# Side-chain replacements in a minibinder against a TetR-like domain

The target is the Tetracyclin repressor-like C-terminal domain-containing protein from Cytophagales.

Target sequence: MEKGKKSAKKKKPTINTDQIKAMYIEYVLEHEKKPASVYKFCKAIGIKEDAFYKSYGSFKALEKAIWQEYAETTIRRLKEDSNYPSFSAREKVLAFYFTLVESLKEDRSFVIFQLKKWKIPAAPPAFIRKFRKVFNVWAEEVIEEGKSSNEIAKRPYLDKRYGTILWFHMHFILKFWSKDDSPEFEKTDEAIEKSVNLAFDLIGKGVIDNAFEFGKFLFQQTKD

Starting binder sequence: MFEFLSFRENLRRAFYYFRRYRRLEASGDTSRRARRRRDFLLNIAIMYAHFAPLSPVVDEVLR

A model of the two together, with the target as the first chain:
Amino acid sequence: MEKGKKSAKKKKPTINTDQIKAMYIEYVLEHEKKPASVYKFCKAIGIKEDAFYKSYGSFKALEKAIWQEYAETTIRRLKEDSNYPSFSAREKVLAFYFTLVESLKEDRSFVIFQLKKWKIPAAPPAFIRKFRKVFNVWAEEVIEEGKSSNEIAKRPYLDKRYGTILWFHMHFILKFWSKDDSPEFEKTDEAIEKSVNLAFDLIGKGVIDNAFEFGKFLFQQTKD
Amino acid sequence: MFEFLSFRENLRRAFYYFRRYRRLEASGDTSRRARRRRDFLLNIAIMYAHFAPLSPVVDEVLR
């Protein structure tokens, strides 16, 4: 009875971007699709439409910001370790993938839902575009440090693709993690350790020549 | 997308896309579109070449 009278003086609370992101994630998981419109989403979560547009021009922009924050949170947590600057390039890559999986675990259902749209690592969907920009900055730093310390081989033309290789490796880890049903995703931790060590043997220690010769051998075995 | 490809299948695809890359390179087309297509084909070839040795790791861990 009397509650309705206060609506005329009641201002909707100011909502921050973290709350908008959380409510969007919940909406998508409950409905198994994005909202039909920004208007309907804002009505469903009790905010003014202009409060949404202050931060995001569309759901595409919101999804890019959610994924950008996943990348930024991962890098921030990674660098909070006072030992991180002394890590080798291999150790930095290992720590990144472990920290990424841990950072994504809170939103696992949403992350898996979106990853279904990312079928081919070489053709990433729009939602991960800002994540990739953050990732590329970090990856280039690690690769340049590894080249300077001679941990990563300097190979004209090929070494310009090491960042892309780490990007494809990230997709491999996320795909593995999405299918991992072990307690605490222990199998993903093992996959990260073994796969990154193998990858660094490919980019850091002349193993690329051995892998190339082995691939030629296998190609000859399958036919010519 | 649900399943990981075998070592042999990854390698077969790597060579398939690498041959397509080389064929386009040999055409001599210097247009921007051709350069982008060559770059894309090479990235796909590199992707499958990178995934091929990871297949045994998947098999071992999921065993």

All structures and binding outcomes here are computed predictions, and none has been checked by experiment.

## The second helix and its neighbours

The first variant makes the binder replacements F7Y, D39N, F51S and L54V. In the binder's first helix, F7 touches target L218. In its second, D39 forms a salt bridge with target R161, F51 rests against target P121, F168 and F172, and L54 meets target H169, F172 and S195. The variant is predicted to bind far worse than the start, and has no reliable placement on the target. Shrinking two hydrophobic side chains and removing a charge could each contribute.

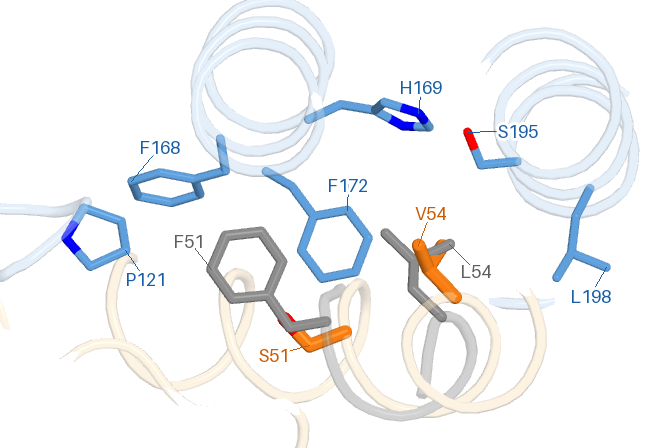
Binder L54V and F51S near target F168, H169 and F172, with old side chains gray, new ones orange and target residues blue. These views use one predicted model apiece and draw its polar contacts as dashes; only those that persist from model to model count as bonds in the text.

Again from the starting design come F7T, M47L, E60Q and V61Y. F7 contacts target L218, M47 lies against target P121 and F168, E60 pairs with target K194 near the like-charged E190, and V61 touches target F176, K187 and E190. Predicted affinity falls steeply. The model finds no convincing complex, so contacts cannot show which replacement matters.

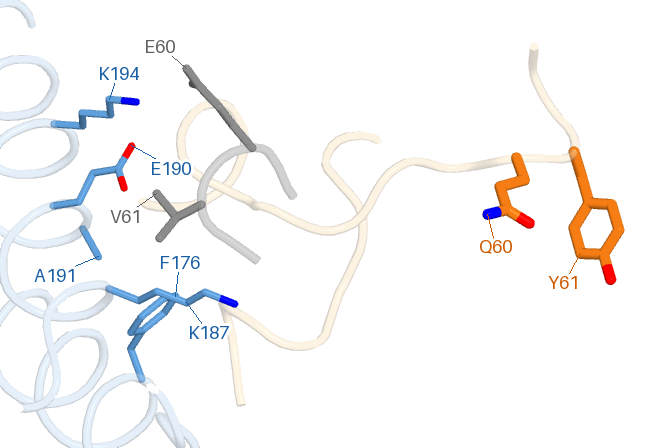
Binder V61Y and E60Q, laid onto the earlier pose beside target F176, E190 and K194.

The next variant combines F2Y, R8L, L42N and E60H. F2, in the opening loop, only grazes target K175 and K179, as R8 does target T222. L42 leans on target R161, and E60 pairs with target K194. By the model, this variant is much less likely to bind, and its position is uncertain. Losing a nonpolar contact and a salt bridge together is one possible cause.

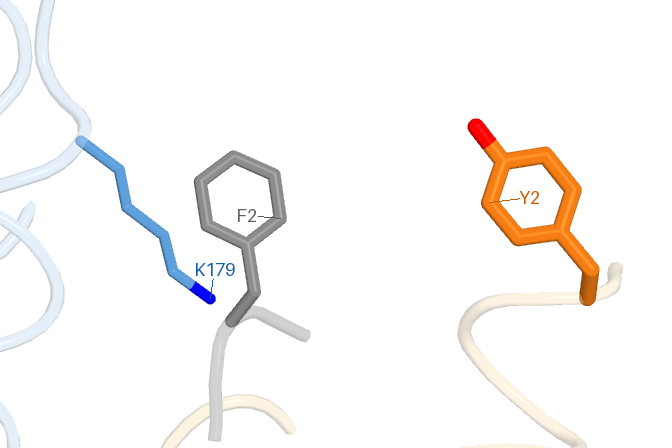
Binder F2Y, superimposed on the earlier pose near target K179.

F7A, F40H, L42G and V58T replace side chains that touch target L218, A122, R161 and F172, respectively. The result scores far below the start. A7 and H40 keep no consistent contact, while G42 and T58 only brush their former partners. Binder V61 picks up target A191, but this apparently cannot offset the hydrophobic packing lost along both helices.

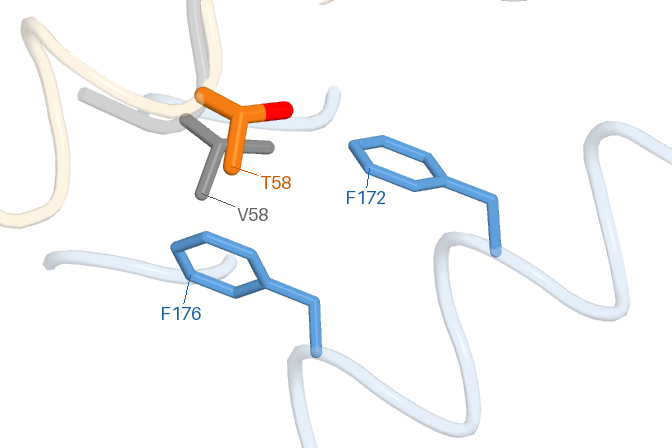
Binder V58T beside target F172 and F176.

## The middle of the interface, around target R161 and H169

Another variant carries F4M, L11S, N43M and E60D. F4 nestles among target F172, K175, F176 and K179, while L11 has no regular target partner. N43 hydrogen-bonds to target R161, and E60 pairs with target K194. The predicted effect is strongly negative. The binder shifts, M4 only skims target F172, and F40 leaves target A122. M43 trades the hydrogen bond for contact with target A122 and F168, while D60 keeps the salt bridge. The lost aromatic packing and hydrogen bond are both plausible causes.

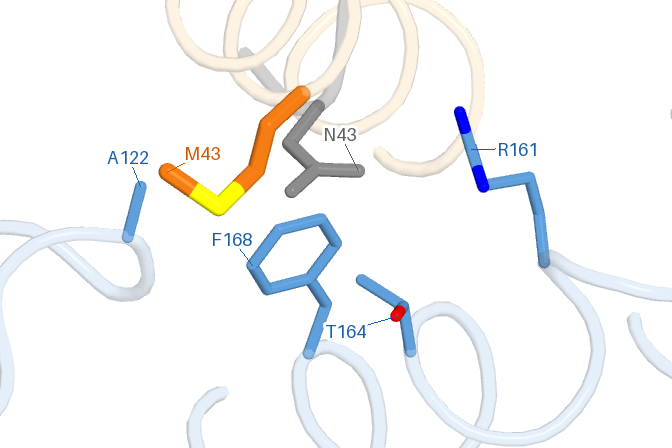
Binder N43M among target A122, R161, T164 and F168.

H50L, made alone, replaces a histidine that touches target I165 and hydrogen-bonds to target H169. Predicted affinity falls relative to the start. L50 lies against target I165, F168 and H169, and binder P53 and L54 gain target L198, but L54 loses target H169. With these neighbours, the added nonpolar contact seems not to repay what is lost at H169.

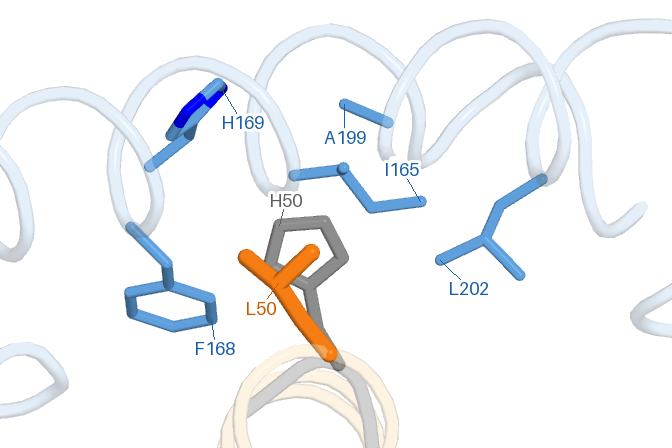
Binder H50L next to target I165, F168 and H169.

N43F puts an aromatic ring in place of the amide that hydrogen-bonds to target R161. This variant is far less likely to bind than the start, by the model, and no dependable pose emerges. Phenylalanine is bulkier and cannot make that bond. Together with the variant containing N43M, this suggests that the site suits a small polar side chain.

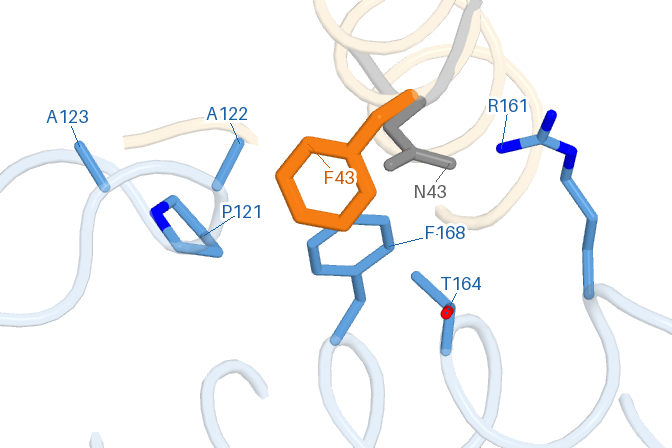
Binder N43F, overlaid on the earlier pose near target A122, R161 and F168.

## The first helix and the far end of the second

F15M changes a first-helix residue that rests on target G215 and F219. It scores about level with the start. M15 has no lasting contact with the target, so the ring's packing probably adds little. The replacement is not carried forward.

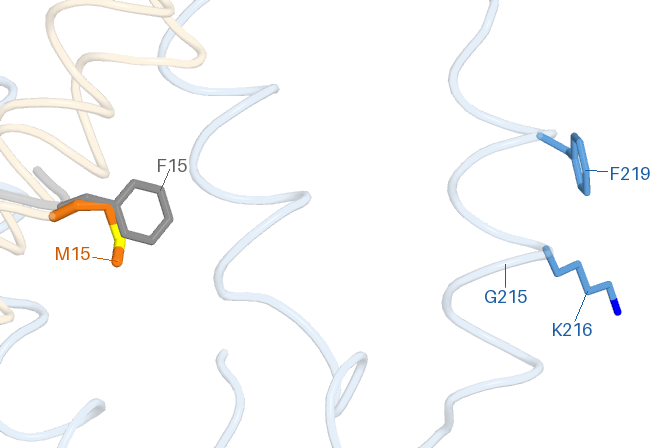
Binder F15M near target G215, K216 and F219.

R8E, M47Q, E60Q and V61F come together. R8 lightly touches target T222, M47 meets target P121 and F168, E60 pairs with target K194, and V61 sits against target F176, K187 and E190. Predicted affinity falls far below that of the start, and the binder cannot be placed with confidence. A polar amide facing proline and phenylalanine may be costly, though the charge changes and the larger residue at 61 could also matter.

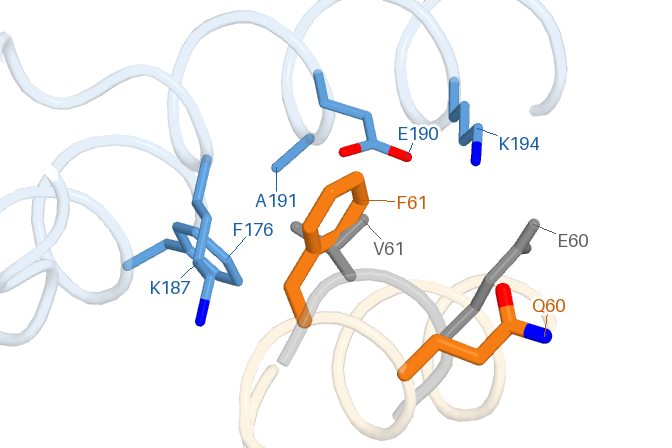
Binder V61F and E60Q, laid onto the earlier pose by target F176, K187 and K194.

The following set is L42Q, L54W, E60A and V61Y. L42 touches target R161, L54 fits among target H169, F172 and S195, E60 pairs with target K194, and V61 contacts target F176, K187 and E190. The variant is predicted to bind much worse than the start. The large rings might crowd the interface, but without a trustworthy pose that remains a guess.

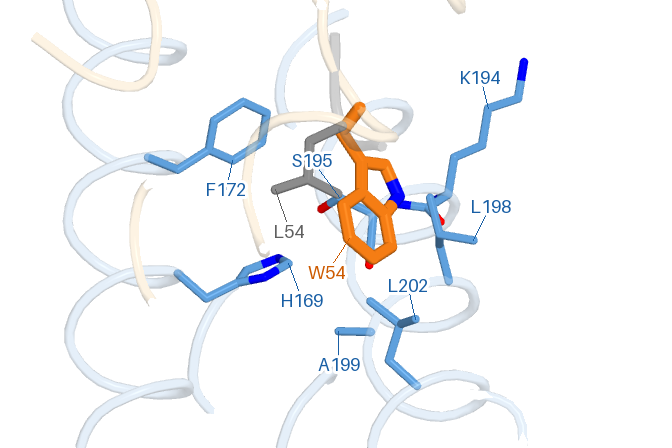
Binder L54W, superimposed on the earlier pose among target H169, F172, S195 and L198.

V61G removes the side chain that touches target F176, K187 and E190. The predicted effect is roughly neutral, and the starting design stays. G61 makes a backbone hydrogen bond to target K187, while binder L54, V57 and L62 gain target L198, A191 and K179, respectively. These adjustments may make up for the missing valine.

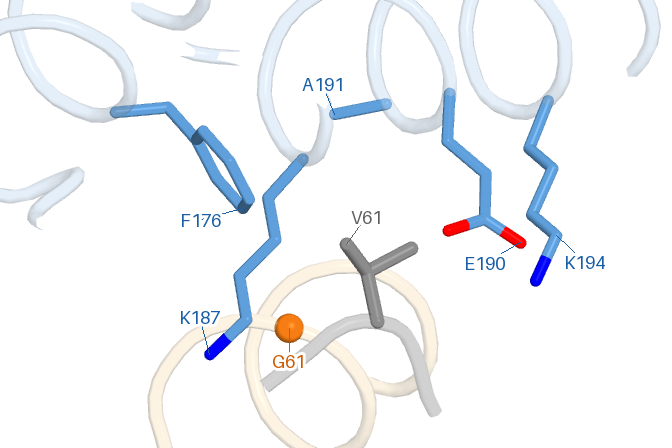
Binder V61G beside target F176, K187 and E190.

## The hydrophobic surface from target F168 to L202

P53V replaces a proline within the second helix that scarcely reaches target L198 and L202. Predicted affinity rises, making this the best design so far, and P53V is carried forward. V53 settles against target L202 and binder V57 gains target A191 and S195, although F51 loses target F172. Valine offers a branched nonpolar surface and restores the backbone NH that proline lacks, so better packing and a more regular helix could both contribute.

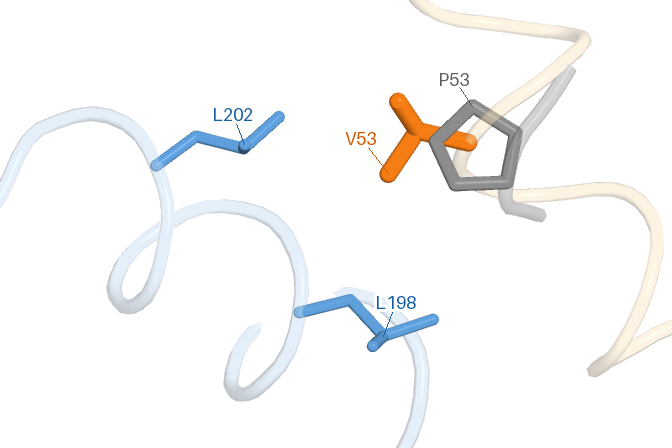
Binder P53V facing target L198 and L202.

On that background come I44T, M47F, H50L and L54F. I44 grazes target A122, and M47 touches target P121 and F168. H50 contacts target I165, H169 and A199, with a hydrogen bond to H169, and L54 meets target H169, F172 and S195. The variant is predicted to bind better, and all four replacements join the best design so far.

F47 keeps its predecessor's partners and adds target H171, and F54 likewise adds target L198. L50 lies against target I165, F168 and H169, while T44 remains marginal. Binder F51 regains target F172 but gives up P121. H50L was unfavorable alone, when position 54 lost its contact with target H169, whereas here F54 holds that contact. The leucine may suit a more continuous hydrophobic face, or the other replacements may simply outweigh its cost.

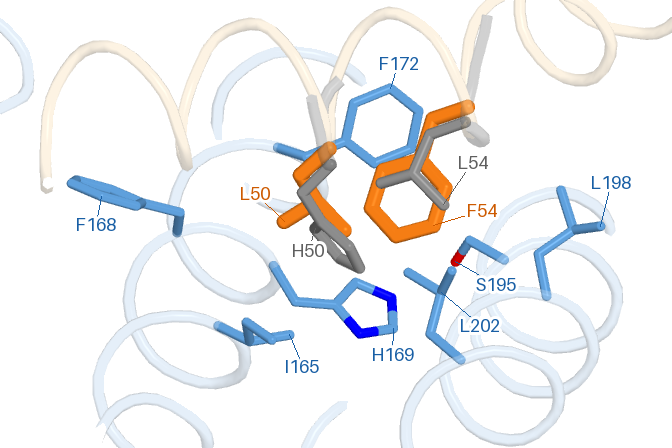
Binder L54F and H50L against target I165, F168, H169, F172 and L198.

## The chain ends and the rim near target R161

The next variant adds F2E, T44K, I46E and L62M. F2 now rests on target K175 and makes a backbone hydrogen bond to target K179. T44 brushes target A122, I46 leans on target R161, and L62 touches target F176 and K179. It scores below the best design so far. E2 keeps the backbone bond but loses the packing, K44 reaches target A122, and M62 adds a backbone bond to target K187. E46 forms a salt bridge with target R161 as binder D39 loses its own, so the new pair may merely displace an existing one.

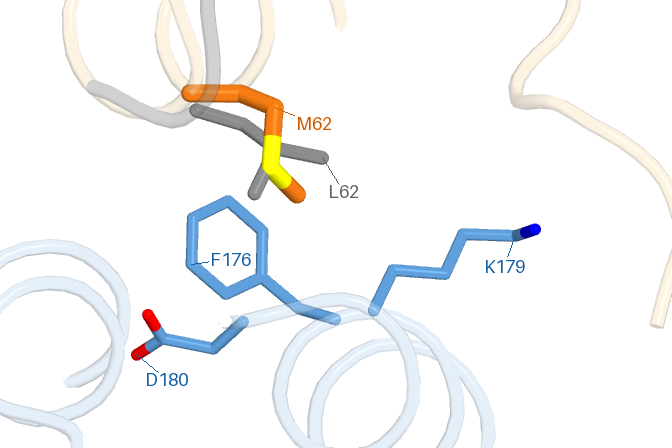
Binder L62M near target F176, K179 and D180.

M1Q, N43R, I46D and V61W are tried together. M1 touches target I112 and S178, N43 bonds to target R161 and contacts F168, I46 also rests on R161, and V61 meets target F176, K187 and E190. Against the best design so far, the predicted effect is negative. Q1 loses its contacts, and R43 bonds to the backbone of target A122 but approaches the positively charged target R132. D46 pairs with target R161 and W61 reaches target K194, while binder D39 and E60 lose their salt bridges to those residues. Repulsion and disrupted pairs may outweigh the gains.

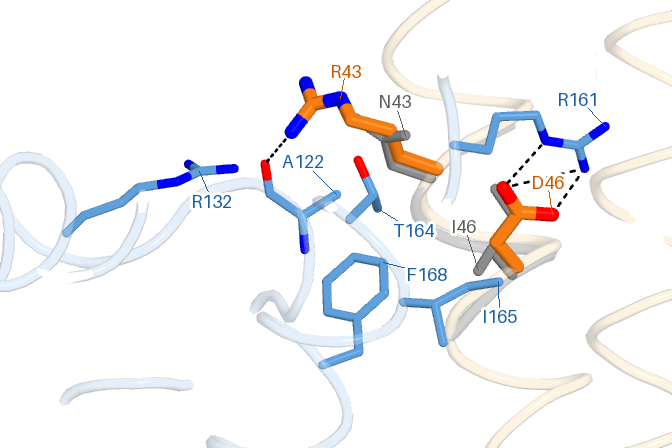
Binder N43R and I46D among target A122, R132, R161 and F168.

Another combination is F2Q, F40Y, L42W and L62V. F2 engages target K175 and K179, F40 touches target I120 and A122, L42 meets target R161, and L62 contacts target F176 and K179. By the model, this is less likely to bind than the best design so far. Y40 and W42 keep the same partners, but Q2 makes only glancing contact and V62 loses target K179. The salt bridges from binder E3 to target K179 and from D39 to target R161 also disappear. A looser hold at both sites is a plausible explanation.

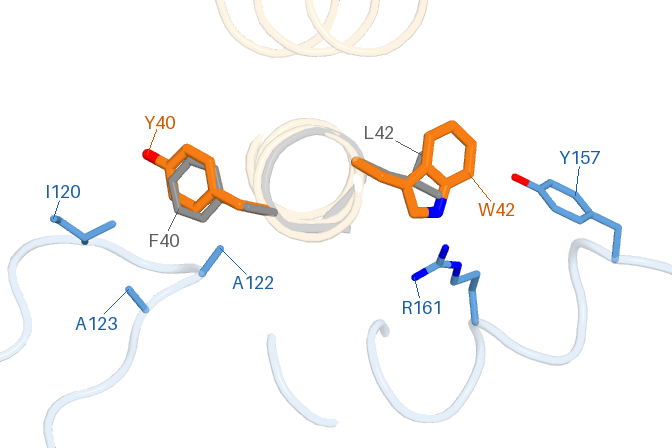
Binder F40Y and L42W beside target I120, A122 and R161.

V61L lengthens the side chain lying against target F176, K187 and E190. Predicted affinity is about unchanged, so the best design so far keeps its valine. L61 touches target F176, E190 and A191 and makes a backbone bond to K187, while binder L62 loses target K179. As with glycine here, gains and losses appear to balance.

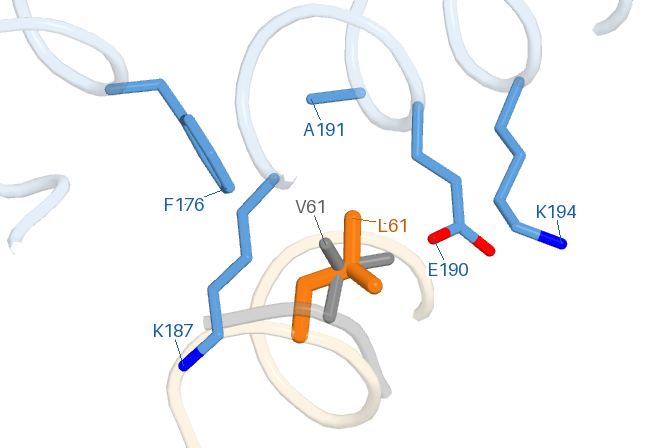
Binder V61L among target F176, K187, E190 and A191.

L62M alone replaces the leucine that touches target F176 and K179. It scores about the same as the best design so far and is not kept. M62 preserves both contacts, although binder M1 loses target S178. Methionine seems an adequate substitute, which suggests that the earlier decline with L62M involved F2E, T44K or I46E.

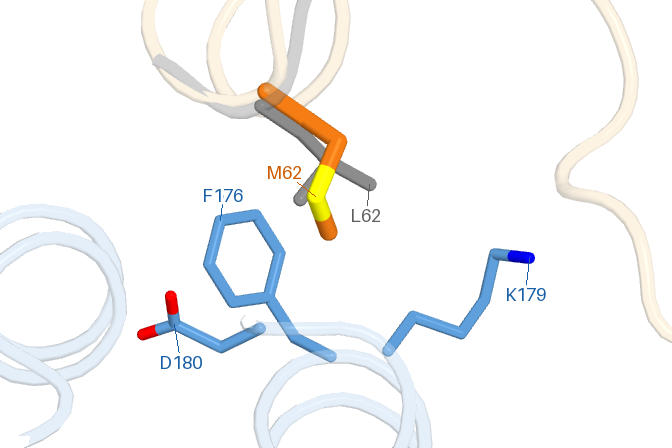
Binder L62M alongside target F176, K179 and D180.

## The whole interface

The best design overall carries I44T, M47F, H50L, P53V and L54F. It is predicted to bind far better than the start, with a confidently modelled interface.

Final binder sequence: MFEFLSFRENLRRAFYYFRRYRRLEASGDTSRRARRRRDFLLNTAIFYALFAVFSPVVDEVLR

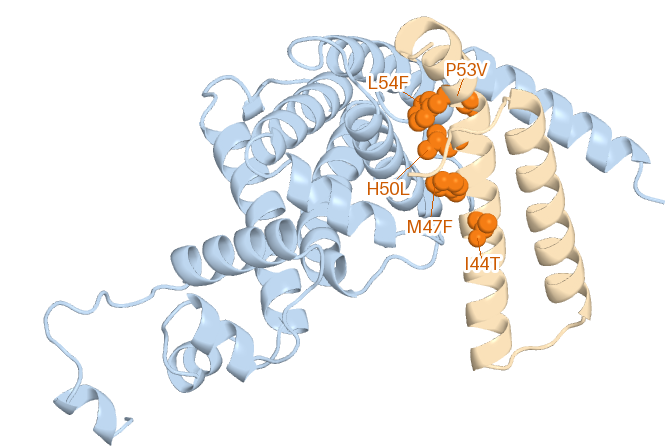
The whole final complex, with the target pale blue, the binder pale orange and side chains that differ from the start as orange spheres.

The predictions favor a binder whose second helix presents a broad hydrophobic face. Phenylalanines at 47, 51 and 54, with leucine at 50, cover the target surface around F168, H169, F172 and L198, and valine at 53 extends this to target L202. Only P53V shows a benefit by itself; the other four replacements are supported as a group.

Beside that face, the model favors a small hydrogen-bonding residue at binder 43 and an acid at 39, both directed at target R161. The best design also retains E60 opposite target K194, F40 against target I120 and A122, and the aromatic F2 and F4 near target K175 and K179, though these were only changed in combinations. Binder position 15 tolerates methionine, 61 glycine or leucine, and 62 methionine.

The predictions argue against bulky residues at binder 43 and against H50L without the accompanying changes. More tentatively, because the evidence comes from combined replacements, they disfavor small or polar residues in the hydrophobic face, aromatic rings at 61, and acids at 46 that may compete with D39 for target R161.